A glutamine just after the first residue of the target, a guanylate cyclase from Gammaproteobacteria, offers both its backbone and its side chain to a binding partner. It lies beside a largely hydrophobic surface formed by several helices and their connecting loops. Every structure and every verdict on binding here is computed, not measured.

Target sequence: MQGSIYTAFSDMIVEQMGMEQWNELIEQTKPPSHGIYTSGEQYQDSELINMVKALSIKTGIEIDQLIEKFGRYLFKKLYDTSPVDISTIDSLKSFLLAIDNLIHVEVKRLHPKAYLPTFEYETVDDNTLIMYYSSKRKLCHVSIGLIFGAADKFNEKVSIEHPECMHHGASRCKLVVTFEGQNE

Starting design, a 91-residue minibinder: SRAKERALEALFQAFISRLVDIVERGRAGEDNRRINRDFMDLMEDIEDAIQELERDAKENPGNRELDERWVKIFRELQILAVVMYIALRLN

The predicted pose of the binder on its target:
């Protein structure tokens, strides 16, 4: 993965647990990078996974939940550092559907051979969206985290069920997203 | 006008083509600092187009409906760009 993913993870740990916790995590996992990440470089996925495993043991929080927490933080960080303004978008559901429409209508029409994220959506009813996602096994929970991060920006409550997972032999992850309304 | 809408459609298509190029170059292993710069430049250029449309909608009420429609379209494109950029960084 790119070094900027690892610096975002480091920033999350320092913000939420402190610099000492970050240093201990590096001492325990001894990554080849020594915990020094350059945005322009590529690093092995195992460096992140090993740090998450060590953090899971230390905190008692499940690995998948820590990865979801990181995805939620990552969305906020990337959104807050961009000029993007979602005030013209009515809801999280509209946001997710706009991405799907742009991918299938505009991008594929203009660039039919372009590599695109493998998102596919099914509308079930007003409060439920089924999302199909394919990625490396460990990235399914990052996607769940990213949806929660987007929900935070809309001040909305969601629940996500993960009935089909590539970790369990499925060809893609199936996410059942339930929109539970506005917070407060 | 019809001429303005055709220009906006061409600009939208050019932004999509730039986004696809950034993503494909990034997947091919081009220098991430250049990819990050090109992504930020794209985001800023879309923002500049939005701000010009917002200014025109205020100054020229006859254009307001067209301008506001294309502000929404370009805001949605910025969101797609962020999502595709996140996916690229996780690659």
């Amino acid at each position: 993965m790119q070094g900027s993913i690892y610096t975002a993870f480091s920033d999350m740990i320092v913000e939420q647990m402190g610099m000492e916790q970050w240093n201990e995590l590096i001492e325990q996992t001894k990554p080849p990078s020594h915990g020094i990440y350059t945005s322009g470089e590529q690093y092995q996925d195992s460096e992140l996974i090993n740090m998450v495993k060590a953090l899971s043991i230390k905190t008692g929080i499940e690995i998948d939940q820590l990865i979801e927490k990181f995805g939620r933080y990552l969305f906020k960080k990337l959104y807050d550092t961009s000029p993007v303004d979602i005030s013209t978008i009515d809801s999280l559901k509209s946001f997710l559907l706009a991405i799907d429409n742009l991918i299938h209508v505009e991008v594929k029409r203009l660039h039919p051979k372009a590599y695109l994220p493998t998102f596919e959506y099914e509308t079930v009813d007003d409060n439920t969206l089924i999302m199909y996602y394919s990625s490396k096994r460990k990235l399914c929970h990052v996607s769940i985290g990213l949806i929660f991060g987007a929900a935070d920006k809309f001040n909305e409550k969601v629940s996500i069920e993960h009935p089909e997972c590539m970790h369990h032999g499925a060809s893609r992850c199936k996410l059942v997203v339930t929109f539970e309304g506005q917070n407060e | 006008s019809r001429a303005k809408e055709r220009a906006l459609e061409a600009l939208f298509q050019a932004f999509i083509s730039r986004l696809v190029d950034i993503v494909e170059r990034g997947r091919a292993g081009e220098d991430n600092r250049r990819i990050n710069r090109d992504f930020m430049d794209l985001m800023e250029d879309i923002e500049d187009a939005i701000q010009e449309l917002e200014r025109d909608a205020k100054e020229n009420p006859g254009n307001r409906e067209l301008d506001e429609r294309w502000v929404k379209i370009f805001r949605e494109l910025q969101i797609l760009a962020v999502v595709m950029y996140i996916a690229l960084r996780l690659n």

At the start, binder helix 3 runs across the hydrophobic surface and ends near that glutamine, target Q2. Helix 1 follows the target from L102 to Y115, while helix 2 meets target Q2, G40 and P83. Each design is made from the incumbent, the best variant so far, and ranked against it.

V20L, in binder helix 1, is computed to be unfavorable, and the starting design stays. The valine rests against target H111 and A114. The leucine variant cannot be placed reliably in the model, so contacts offer no explanation.

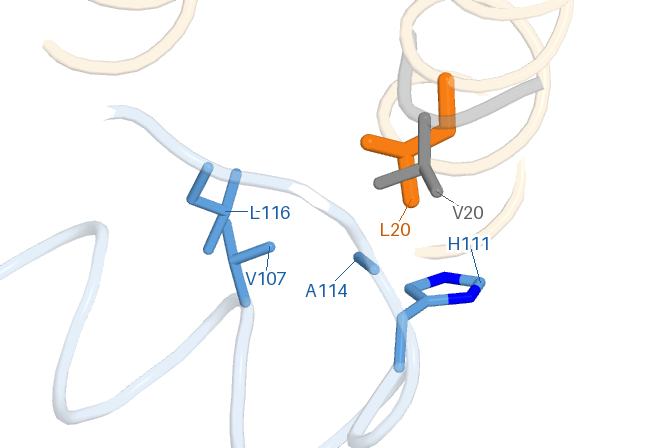
V20L is shown with target V107, H111, A114 and L116, with the old side chain gray, the new one orange and the target's residues blue. Throughout, dashed lines are the polar contacts of just the one model drawn; the text counts only contacts that most of the models share.

L88H, near the end of helix 3, is computed to be strongly favorable and gives a new incumbent. Leucine has no stable partner on the target, whereas histidine forms a hydrogen bond with target Q2. Pairing a polar side chain with the glutamine probably accounts for the gain, although contacts also shift around target P83 to D85.

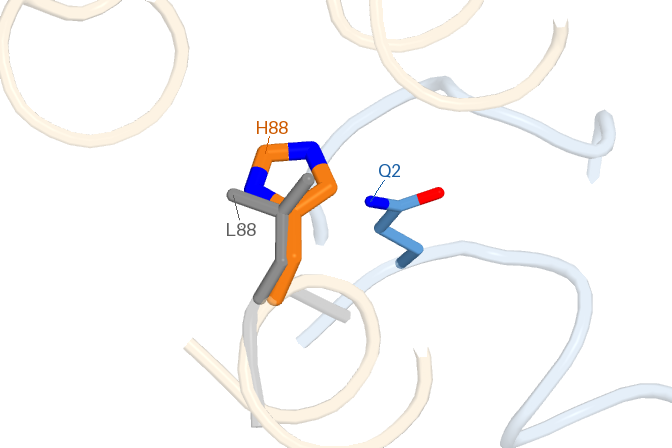
L88H is shown beside target Q2.

At the neighboring position, R89L is computed to be favorable and is carried forward. Leucine preserves the main-chain hydrogen bond with target Q2 and exchanges arginine's hydrogen bond to target S4 for contact with I5 and L78. These aliphatic neighbors appear better suited to a hydrocarbon side chain than to a charged one.

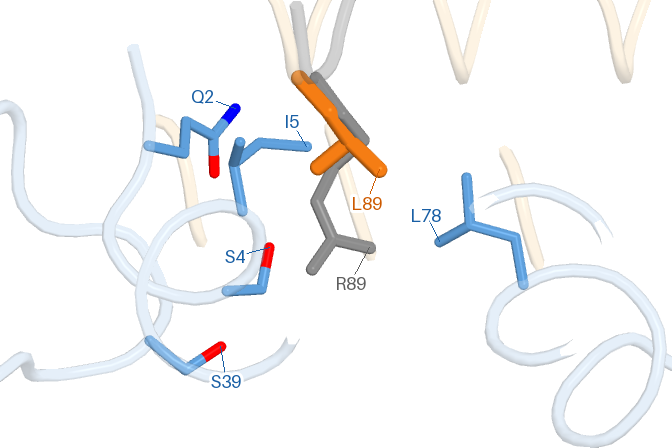
R89L is shown among target Q2, S4, I5, S39 and L78.

The design carrying L90E is computed to be unfavorable and is set aside. At the tip of helix 3, leucine lies against target I5 and V142. Glutamate keeps the backbone hydrogen bond to target R137 but loses that packing, and a carboxylate is presumably costly in such nonpolar surroundings.

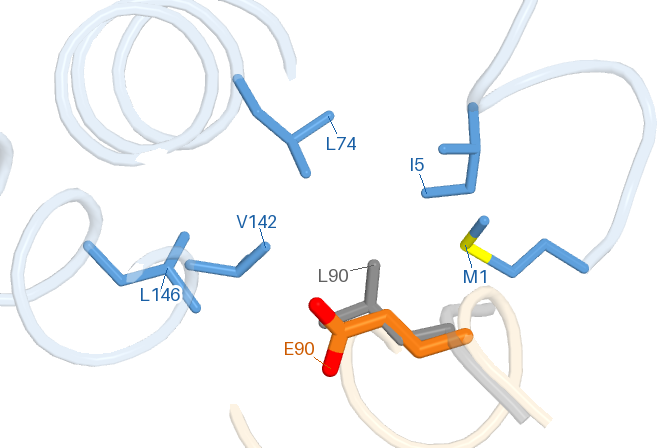
L90E is shown with target M1, I5, L74, V142 and L146.

In helix 2, N32D is computed to be unfavorable, so asparagine stays. Aspartate still touches target Q2 and G40 and hydrogen-bonds to Q42, but the bond to the G40 backbone disappears. A likely reason is that the asparagine amide can donate a hydrogen bond and a carboxylate cannot.

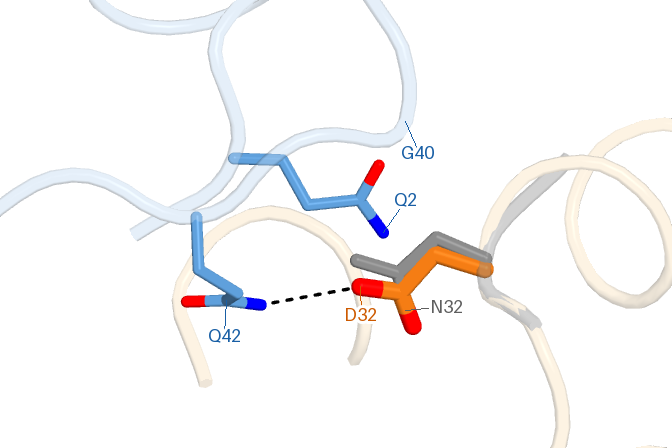
N32D is shown with target Q2, G40 and Q42.

N32Y, at the same position, is computed to be strongly unfavorable and is dropped. Tyrosine leans on target S39 and G40 without asparagine's hydrogen bonds to G40 and Q42, and binder N36 also loses its bond to target Q2. The ring seems too bulky for this close polar arrangement.

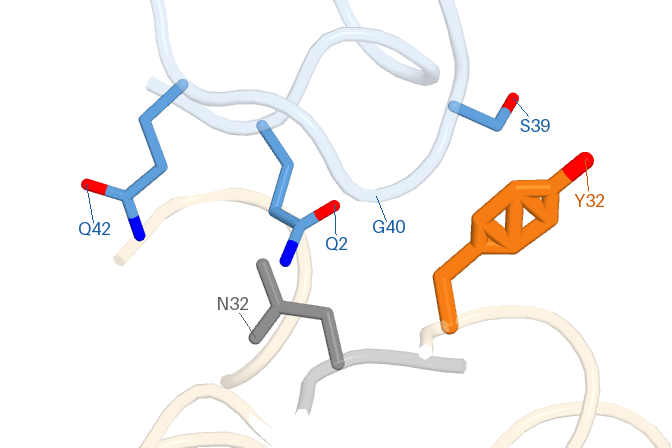
N32Y is shown with target Q2, S39, G40 and Q42.

The helix 3 mutation V82F is computed to be favorable and joins L88H/R89L in the incumbent. Valine only grazes target V84, while phenylalanine reaches target F75, L78, Y79, S82 and V84. The ring appears to fill a partly aromatic pocket that valine is too short to occupy.

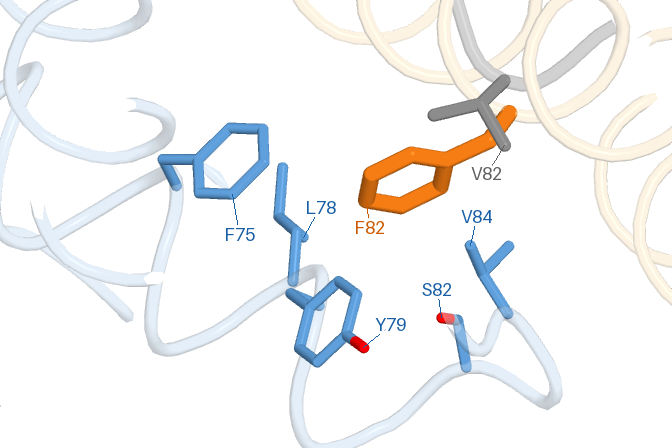
V82F is shown among target F75, L78, Y79, S82 and V84.

E44Y is computed to be neutral, leaving the incumbent unchanged. Glutamate and tyrosine both touch target P83 from helix 2, and the ring finds no additional partner.

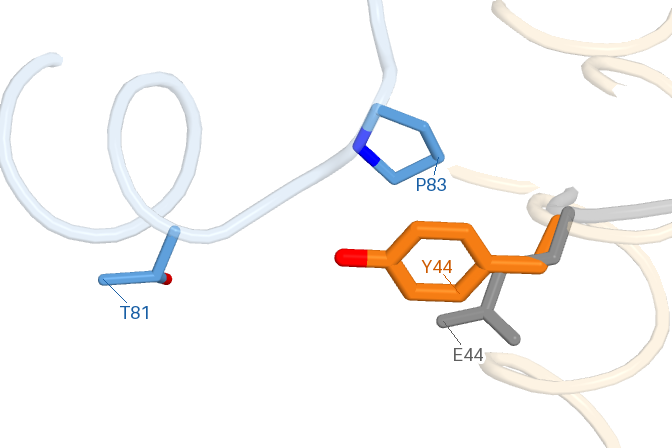
E44Y is shown near target T81 and P83.

With L89F, the result is computed to be unfavorable, and leucine is retained. Phenylalanine still meets target I5 and L78 and adds S4, but it loses contact with Q2, including the main-chain hydrogen bond that both arginine and leucine support. The rigid ring may push the end of helix 3 out of position.

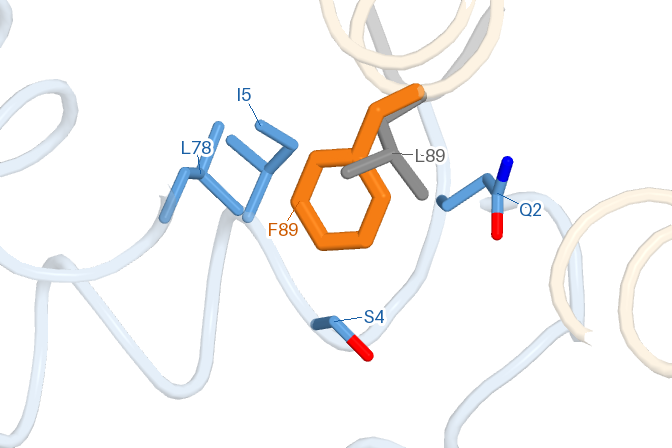
L89F is shown with target Q2, S4, I5 and L78.

Q13D, in helix 1, is computed to make no clear difference and is not kept. Aspartate maintains the contact with target L110 and adds a salt bridge to R109. The cost of drawing the charged groups out of water may offset their attraction.

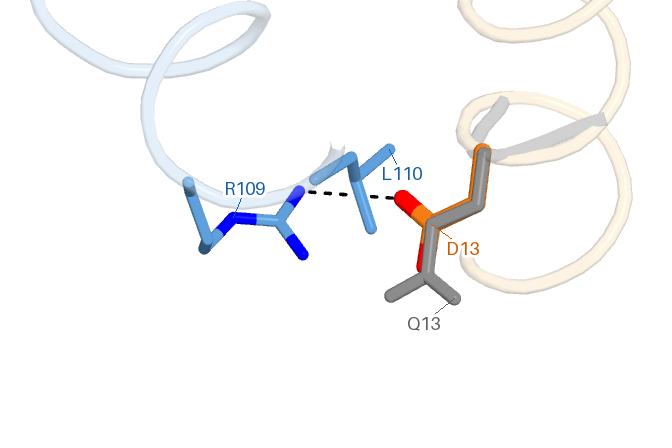
Q13D is shown beside target R109 and L110.

The I73R design is computed to be neutral, and the incumbent stands. Isoleucine at this helix 3 position makes no lasting contact with the target. Arginine forms a salt bridge with target E106 but also approaches the positive charge of R109, so attraction and repulsion may cancel.

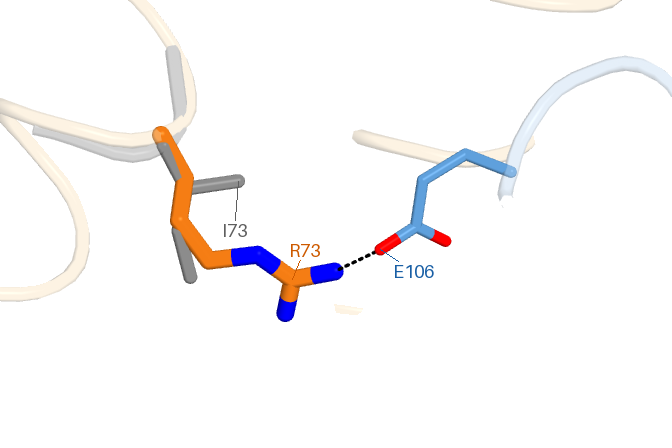
I73R is shown with target E106.

For N36H, in helix 2, the effect is computed to be neutral, so asparagine remains. Histidine gives up the hydrogen bond to target Q2. Elsewhere, binder R75 gains a salt bridge to target D85, and binder Q78 bonds to the backbone of target P83 and D85, which may compensate.

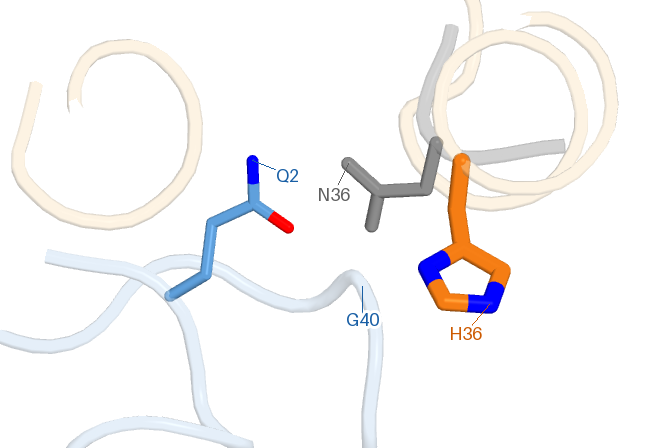
N36H is shown near target Q2 and G40.

F12H is computed to be neutral and is not adopted. Phenylalanine on helix 1 sits against target L102 and E106, which histidine hardly reaches. This suggests that those contacts contribute little to predicted binding.

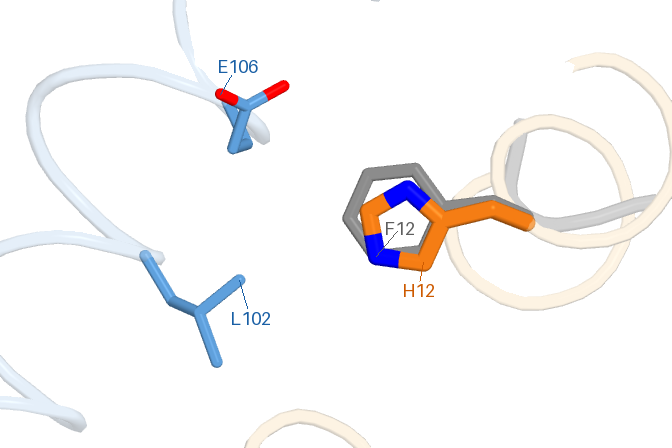
F12H is shown with target L102 and E106.

V20L, now made on the V82F/L88H/R89L background, is computed to be neutral, and valine stays. Leucine retains target H111 and A114 and extends to V107 and L116. However, binder I16 loses target E106 and L110, and binder V23 loses target L116, so the larger residue seems merely to redistribute packing along helix 1. The contacts do not show why the same mutation fares worse in the starting design.

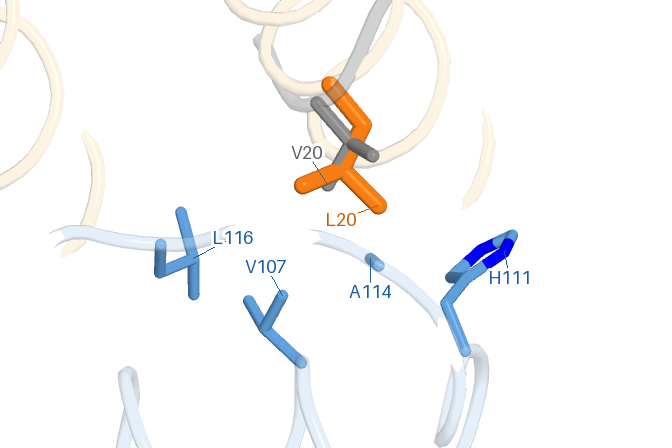
V20L is shown among target V107, H111, A114 and L116.

In the middle of helix 3, I79W is computed to be neutral and is not carried forward. Tryptophan keeps isoleucine's contacts with target I89 and F95, spreads over target V84, D85 and I86, and hydrogen-bonds to the D85 backbone. The wider footprint brings no predicted advantage.

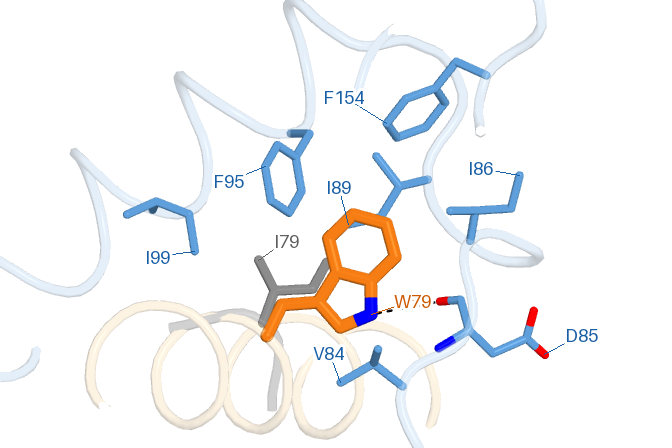
I79W is shown with target V84, D85, I86, I89, F95, I99 and F154.

At that same position, I79A is computed to be favorable and becomes part of the incumbent. Alanine touches target F95 but no longer target I89. Meanwhile, binder Q78 bonds to the backbone of target P83 and D85, and binder M40 reaches target S82. A small side chain may let this loop settle against the binder. That explanation is incomplete, since tryptophan is tolerated here and the same Q78 bonds appear in the neutral N36H design.

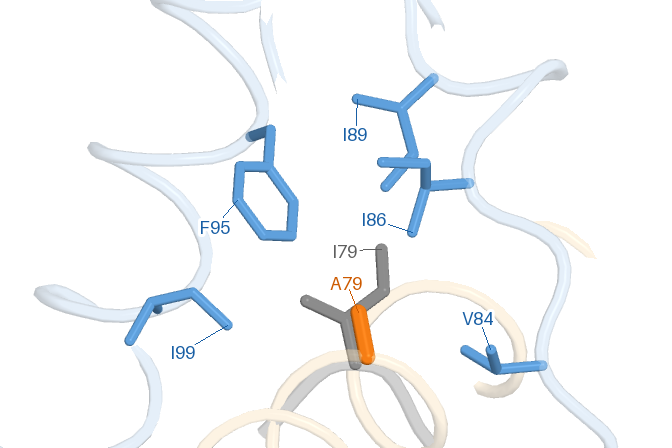
I79A is shown with target V84, I86, I89, F95 and I99.

A87W, farther along helix 3, is computed to be neutral, and alanine is kept. Where alanine only brushes target P117, tryptophan lies against P117 and Y133. Binder N91 loses its backbone hydrogen bond to target Q42, possibly offsetting the added packing.

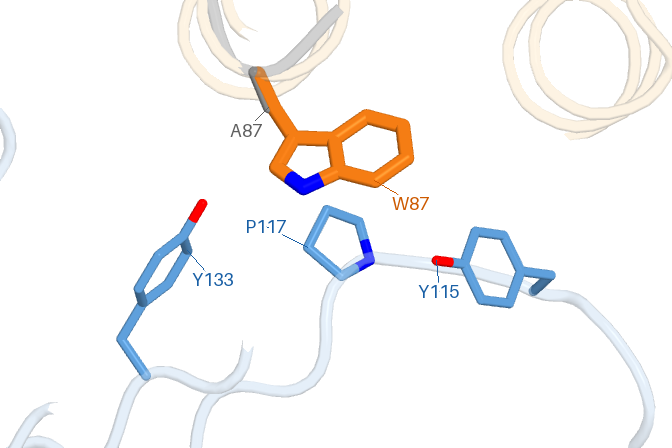
A87W is shown with target Y115, P117 and Y133.

The best design overall is I79A/V82F/L88H/R89L. Relative to the start it is computed to be strongly favorable, and its interface is predicted with confidence.

Final sequence: SRAKERALEALFQAFISRLVDIVERGRAGEDNRRINRDFMDLMEDIEDAIQELERDAKENPGNRELDERWVKIFRELQALAFVMYIAHLLN

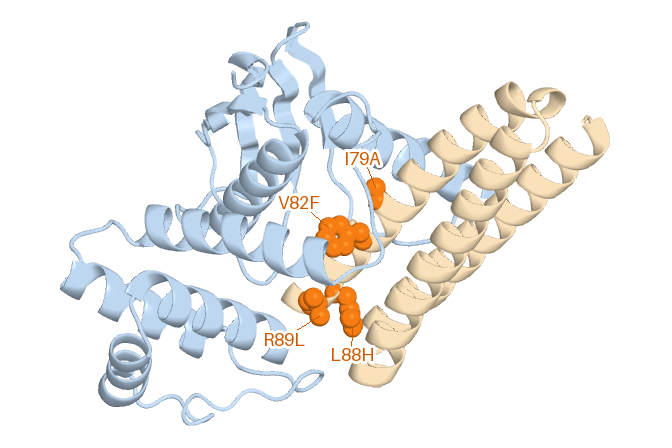
The final complex is shown with the target pale blue, the binder pale orange and the side chains that differ from the start as orange spheres.

Against this target, the predictions favor a binder whose third helix combines fitted hydrophobic packing with polar contacts to target Q2. On the binder, that means an aromatic ring at position 82 for the pocket around target F75, L78 and Y79, a hydrogen-bonding histidine at 88, and leucines at 89 and 90 beside target I5, with the main-chain bond from 89 to Q2 intact. Position 79 does best with alanine among the residues tried. On helix 2, position 32 favors asparagine, whose compact amide suits target G40 and Q42. Binder I16, L80, M84 and I86 supply further nonpolar contact, although no mutation tests their importance.

The predictions disfavor a carboxylate at binder position 32 or 90 and a large ring at 32 or 89. They give no reward for the salt bridges introduced at 13 and 73, or for extra bulk at 20, 44, 79 and 87. Added size is favored where it appears to fill an open pocket while leaving the hydrogen bonds near the target's N-terminus in place.